A nanobody against a C-type lysozyme inhibitor domain-containing protein

The target was a C-type lysozyme inhibitor domain-containing protein from Rhodobacterales, and the binder was a 126-residue nanobody. All structures and binding effects here were computed, and none was measured.

Target sequence: MQKTLTLTLTLATLISTATVAVADRAMVSDHGVVYSETAFDSGSRLVRANETITLTDRCTAKIDGKGNGSWRWNAGGTEVTVGTYAVRFDDVPLISMMACAS

Starting nanobody: QVQLQESGGGLVQAGGSLRLSCAASERTDSISEMGWFRQGPGKEREFAAAIYWSSGSTYYADSVKGRFTISRDNDKNTVYLQMNSLKPDDTAVYYCAAYLVYRDSVTGRLKADIYWGQGTQVTVSS

Modelled complex:
């Protein structure tokens, strides 16, 4: 395919950005804050420049630097709560965990 | 889009058994997980059991563990809930749910969505 030149350049770009656990998608909060979501066997990790959120299959959440809390999902999306801090998303995590429904 | 058809509900005496079925149609290649929720009178909907579509791994709410068994038919996109040793407290509308993970055809990005069945009544008399 002659778009191979573009693909070759993008492949070189992709190779140069081939970091472990490449994000599976963007997950955007209800305030427009973009996280990169990476799914793993027991949960999802949501990462932005200054914040990492780990959601587990036990409905627990950890926000690095803020502590531990919980998460729930429903038809309106996903809510993560650590103490008084909360982040809400219109989507649900890629790693499903039906037990964490509310 | 995806449609979920439940069946198998009904009236049963305490100690009895029922088997629920839920057949999924359309978009079945995007199913990541299927499961069952229930809503008893005056209560909120709660999780009962689920099965991961790729691995076949299962998990249960504590209130039903050991009494309920979720399983699937690999060829029919159907999930089953075998409910044994039923108690009056198991009386509820049982909802099938499907958790889909797919690539959005418009944006090209991965998305996840939940779909619900209409519910089937299970009544356990004492």
């Amino acid at each position: 395919m002659q778009k191979t030149l573009t693909l070759t350049l993008t492949l070189a770009t992709l190779i140069s950005t081939a970091t472990v656990a490449v994000a599976d998608r963007a997950m955007v909060s209800d305030h427009g804050v973009v996280y990169s979501e990476t799914a793993f066997d027991s949960g999802s990790r949501l990462v932005r420049a200054n914040e990492t959120i780990t959601l587990t299959d036990r409905c627990t959440a950890k926000i690095d630097g803020k502590g531990n809390g919980s998460w729930r999902w429903n038809a309106g999306g996903t809510e993560v709560t650590v103490g008084t801090y909360a982040v809400r998303f219109d989507d649900v995590p890629l790693i499903s965990m039906m037990a964490c429904a509310s | 889009q995806v449609q979920l058809q439940e069946s198998g509900g009904g009236l049963v005496q305490a100690g009895g058994s029922l088997r629920l079925s839920c057949a999924a149609s359309e978009r079945t290649d995007s199913i990541s997980e299927m499961g069952w929720f229930r809503q008893g009178p005056g209560k909120e909907r709660e999780f009962a059991a689920a099965i991961y579509w790729s691995s076949g791994s299962t998990y249960y709410a504590d209130s039903v563990k050991g009494r309920f068994t979720i399983s699937r038919d690999n060829d029919k996109n159907t999930v089953y809930l075998q409910m044994n040793s039923l108690k009056p407290d198991d009386t509820a509308v049982y909802y099938c749910a499907a958790y889909l993970v797919y690539r959005d055809s418009v944006t090209g990005r991965l998305k996840a969505d939940i779909y619900w069945g209409q519910g089937t009544q299970v009544t356990v008399s004492s």

Numbering is sequential along each chain and follows no antibody scheme. The starting design sat against target W73 and the target loop from V92 to A101. Nanobody E33, F37, F47, A50 and A97 gathered around target M98, while nanobody F37, I114 and W116 met target W73. In CDR3, the third binding loop, Y99, L110 and A112 together covered target V92, L94, S96 and D24. Nanobody E33, Y52, Y59 and Y99 supplied hydrogen bonds. Each mutant was made from, and compared with, the best design so far, called the working design.

1. In the presence of E33Q and K111G, predicted binding appeared diminished. E33 in CDR1 had hydrogen-bonded to target S96 and rested against S96 and M98, whereas K111 in CDR3 had only grazed target R25, D91 and L94. The mutant could not be placed reliably, so neither substitution could be singled out, and both were dropped.

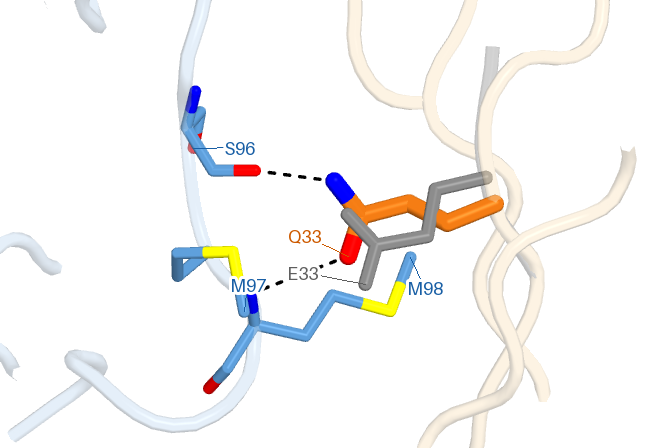
E33Q beside target S96, M97 and M98, with the old side chain gray, the new one orange and target residues blue. Throughout, dashed lines are the polar contacts of just the one model drawn; a bond that most other predictions lack is treated as absent in the text.

2. The computed call for G35N with R109N was that binding went down. G35 in CDR1 had made glancing contact with target M98, as had R109 in CDR3 with target R25 and A26. No dependable binding position emerged. Asparagine may have crowded the space near target M98, but the pairing left that uncertain, and the starting design stayed.

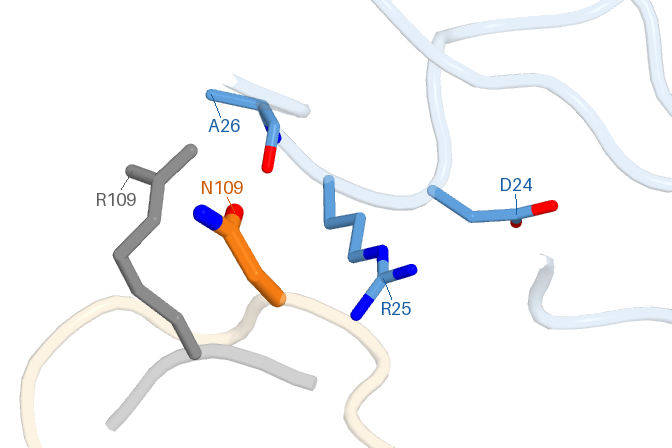
R109N near target D24, R25 and A26, with the mutant laid onto the earlier design's pose.

3. In the A112V mutant, the modelled interaction was strengthened. This CDR3 position lay against target V92 and L94 both before and after, and the larger valine plausibly filled that nonpolar patch more fully. Elsewhere, nanobody S32 gained a hydrogen bond to target S96 and nanobody E33 reached target M97, while nanobody Y59 lost its contact with target A99 and its bond to the M98 backbone. A112V entered the working design.

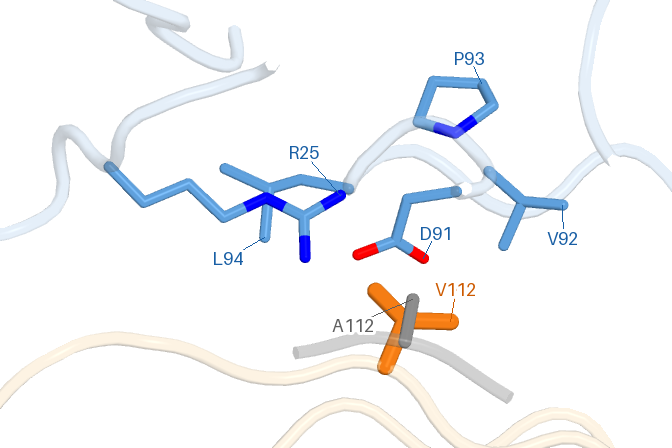
A112V with target R25, D91, V92, P93 and L94.

4. The takeaway for Y99F was that predicted binding improved greatly. The CDR3 tyrosine had touched target W73, V92 and S96 and hydrogen-bonded to the P93 backbone. Phenylalanine gave up that bond, kept the other contacts and added target M98. Nanobody Y52 lost its bond to the target S96 backbone, and nanobody I114 lost touch with target V92. The ring probably settled better among these largely nonpolar neighbors without its hydroxyl. Y99F was carried forward.

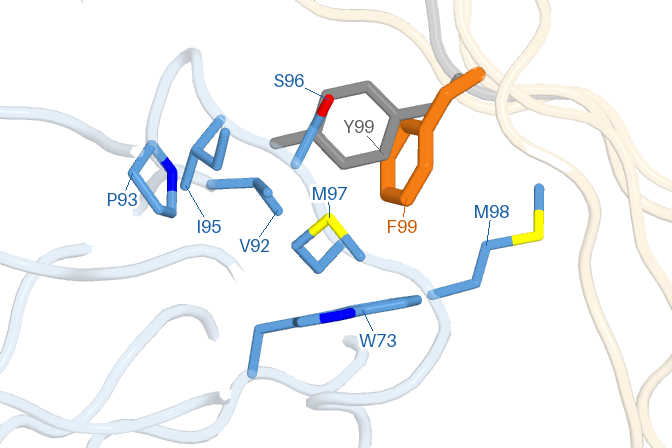
Y99F among target W73, V92, P93, S96 and M98.

5. The verdict on G35R was sharply reduced binding in the prediction. Glycine, which has no side chain, had sat just within reach of target M98, and the arginine mutant found no convincing placement. A long, charged residue probably could not fit where the nanobody closed around that methionine. Glycine was retained.

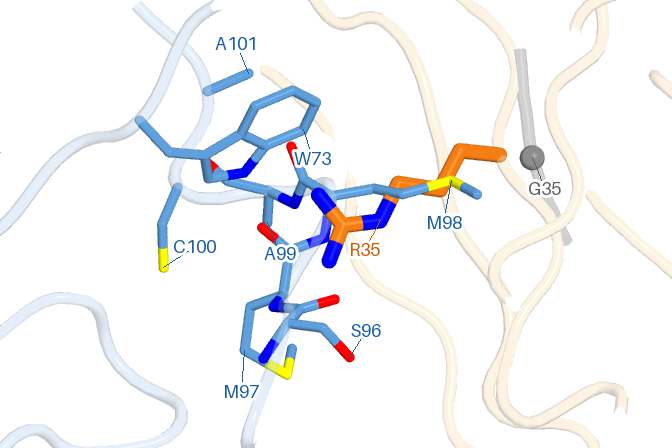
G35R near target W73 and S96 through A101, with the mutant laid onto the earlier design's pose.

6. For F99L, the expected consequence was much worse binding. Leucine preserved the contacts with target W73, S96 and M98 but no longer reached V92. Both side chains are hydrophobic, so the loss suggested that the breadth and flat shape of the ring mattered. The working design kept F99.

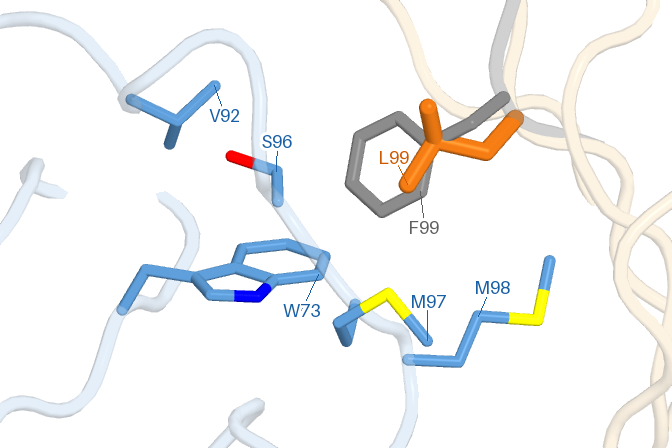
F99L with target W73, V92, S96, M97 and M98.

7. With I114L present, predicted binding appeared enhanced. Both residues at this CDR3 position leaned on target W73, so the contacts did not explain the gain. Leucine branches farther from the backbone and may have fitted the tryptophan ring more comfortably. I114L joined the working design.

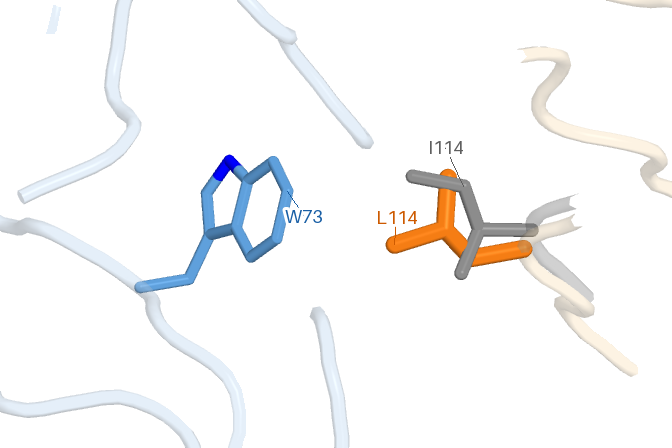
I114L beside target W73.

8. The call for L110A was that modelled binding fell steeply. L110 in CDR3 had lain against target D24 and L94, with a backbone hydrogen bond to D24. Alanine instead bonded through its backbone to target D91, and the nanobody shifted. Its E33 gained hydrogen bonds to target S96 and the M97 backbone, but its F37 left target W73 and A101. Leucine's bulk may have helped hold the nanobody in position, and it was kept.

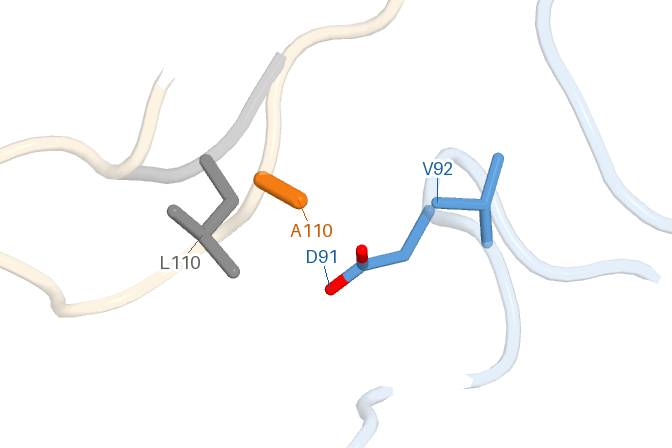
L110A near target D91 and V92, with the old binder laid onto the new pose.

9. In the mutant carrying M34L and A50W, the computed interaction was greatly weakened. M34 in CDR1 had only brushed target M98, while A50 in CDR2 had sat directly against it. No trustworthy arrangement of the complex was found. Tryptophan could have taken the room that target M98 needed, although its effect was not separated from that of M34L. Neither was adopted.

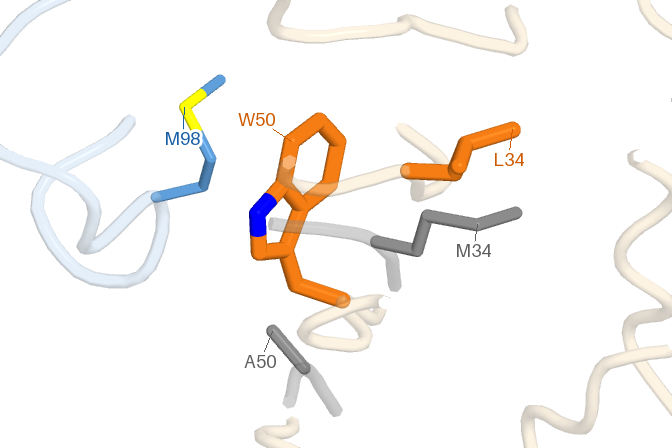
A50W and M34L around target M98.

10. The takeaway for V112D was that predicted binding deteriorated badly. Valine had rested on target L94, whereas aspartate touched and hydrogen-bonded to target W73 in a shifted complex. Nanobody E33 also gained bonds to target S96 and the M97 backbone. A charge was probably a poor match for the nonpolar surface at target L94, and the new bonds did not compensate. V112 stayed.

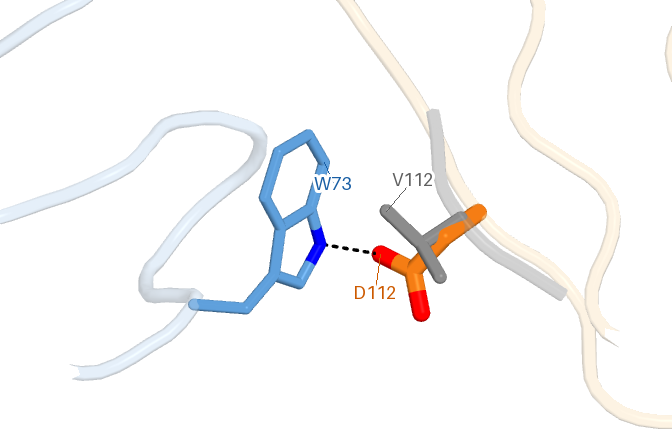
V112D beside target W73, with the old binder laid onto the new pose.

11. The verdict on M34F with F99V was a large predicted reduction in binding. Nanobody position 34 remained at the fringe of target M98, while valine at 99 kept target W73 and M98 but lost V92 and S96. The nanobody moved, bringing its V112 onto target W73, its F37 off target W73 and A101, and its E33 off target M97. Losing the ring was a plausible cause, given F99L, but M34F may have contributed. Both were discarded.

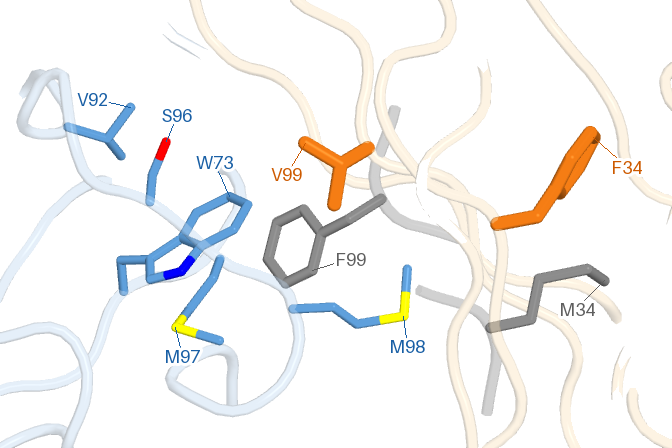
F99V and M34F with target W73, V92, S96, M97 and M98.

12. For Y52K with R109I, the computed consequence was better binding. Lysine in CDR2 kept the tyrosine's contact with target M97 and added a hydrogen bond to the S96 backbone, a task suited to a flexible donor. Isoleucine at 109 gave up the arginine's contact with target R25 and found no lasting partner. The new bond offered a possible explanation, but neither substitution was tested alone. Both entered the working design.

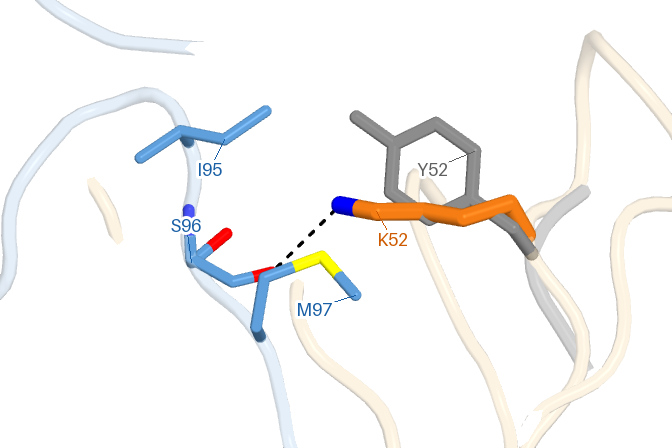
Y52K beside target I95, S96 and M97.

13. In the presence of L110I, predicted binding appeared essentially unaffected. Isoleucine retained a backbone hydrogen bond to target R25 but lost leucine's close packing against target D24, R25 and L94. Set beside L110A, this suggested that some bulk mattered more than those exact contacts. The working design kept leucine.

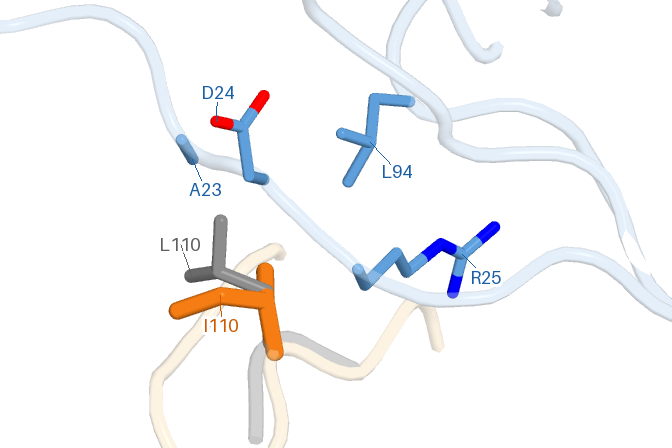
L110I with target A23, D24, R25 and L94.

14. The call for F99R was that expected binding went down. Arginine stayed against target S96 and hydrogen-bonded to the L94 and S96 backbones, but abandoned W73, V92 and M98. Nanobody K52 gained a salt bridge to target D57 and a bond to the D41 backbone, and nanobody I109 met target R25. Meanwhile, nanobody F37 and V112 lost target W73 and V92, respectively. The polar gains may have partly offset the lost packing, since the decline was smaller than with leucine. F99 remained.

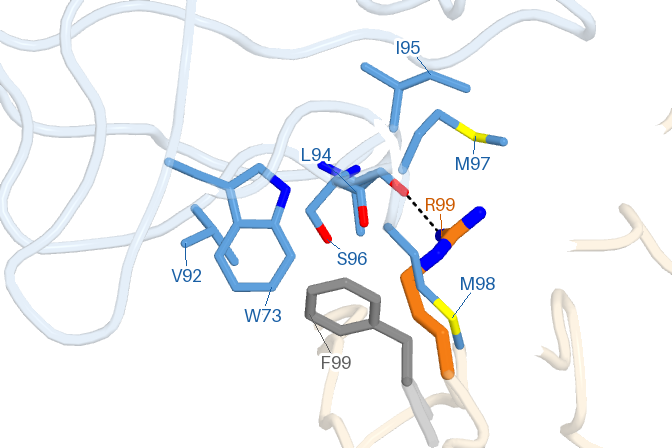
F99R among target W73, V92, L94, S96 and M98.

15. In the G35L and F99T mutant, the modelled interaction was severely weakened. Leucine added bulk where glycine had skimmed target M98, and threonine removed the ring that had spanned target W73, V92, S96 and M98. The complex was too uncertain to assign new contacts. Either change could have been harmful, and neither was kept.

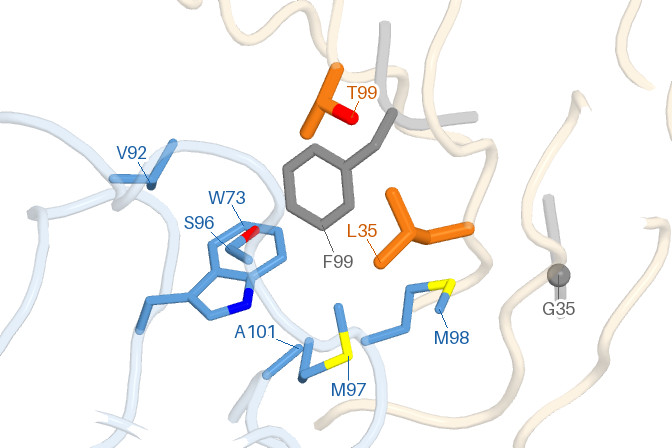
F99T and G35L with target W73, V92, S96, M98 and A101.

16. The verdict on F99Y with L110W was reduced predicted binding. Tyrosine restored the bond to the target P93 backbone but lost W73. Tryptophan stayed against target D24 and L94, lost R25 and formed a backbone bond with D24. Nanobody S32 and E33 gained hydrogen bonds to target S96 and the M97 backbone, respectively. The result agreed with the earlier preference for phenylalanine but left the effect of L110W unresolved. Both were set aside.

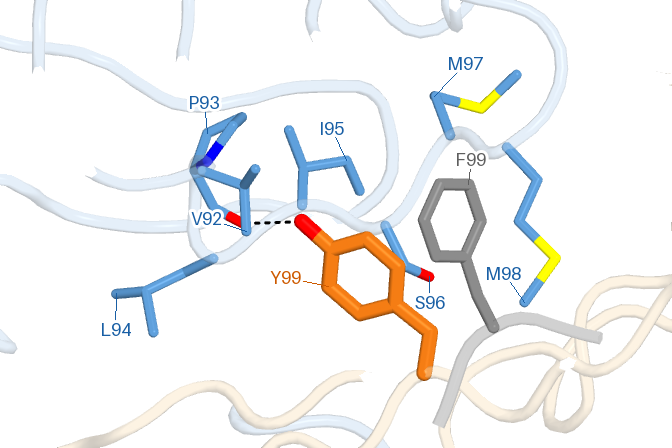
F99Y beside the target loop from V92 to M98.

The best design overall was mutant 12, carrying Y52K, Y99F, R109I, A112V and I114L. It was predicted to bind far better than the starting design, and its interface was modelled with confidence.

Final nanobody: QVQLQESGGGLVQAGGSLRLSCAASERTDSISEMGWFRQGPGKEREFAAAIKWSSGSTYYADSVKGRFTISRDNDKNTVYLQMNSLKPDDTAVYYCAAFLVYRDSVTGILKVDLYWGQGTQVTVSS

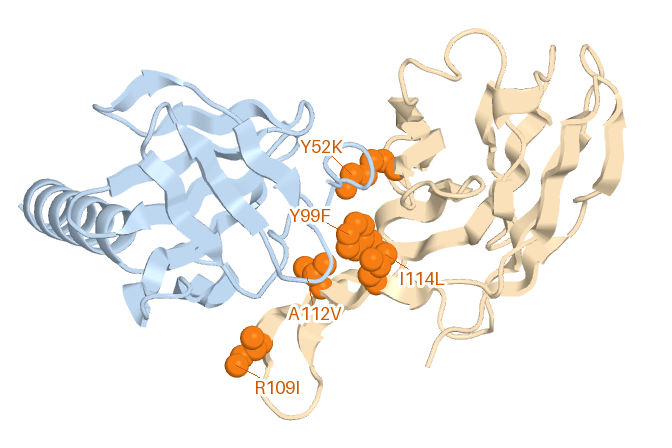
The whole final complex, with the target pale blue, the binder pale orange and side chains that differ from the start as orange spheres.

The predictions favored a closely fitted, largely nonpolar surface over target W73, V92, L94 and M98. At its center, nanobody position 99 did best with phenylalanine, which reached target W73, V92, S96 and M98 together. Valine at 112 suited target V92 and L94, and leucine at 114 suited target W73. Position 110 did about equally well with leucine or isoleucine. Nanobody F37, F47 and A97 lined the site for target M98, and nanobody Y59 covered target M97 and A99, although these positions were never varied. Nanobody E33 and K52 supplied hydrogen bonds to the target loop's backbone, with lysine's benefit seen only alongside R109I.

The predictions argued against a charge at nanobody position 99 or 112, a smaller side chain at 99, and alanine at 110. They also favored leaving room for target M98 by keeping nanobody G35 and probably A50 small. Extra hydrogen bonds were an unreliable guide: several mutants gained them and fared worse, while the largest predicted improvement gave some up.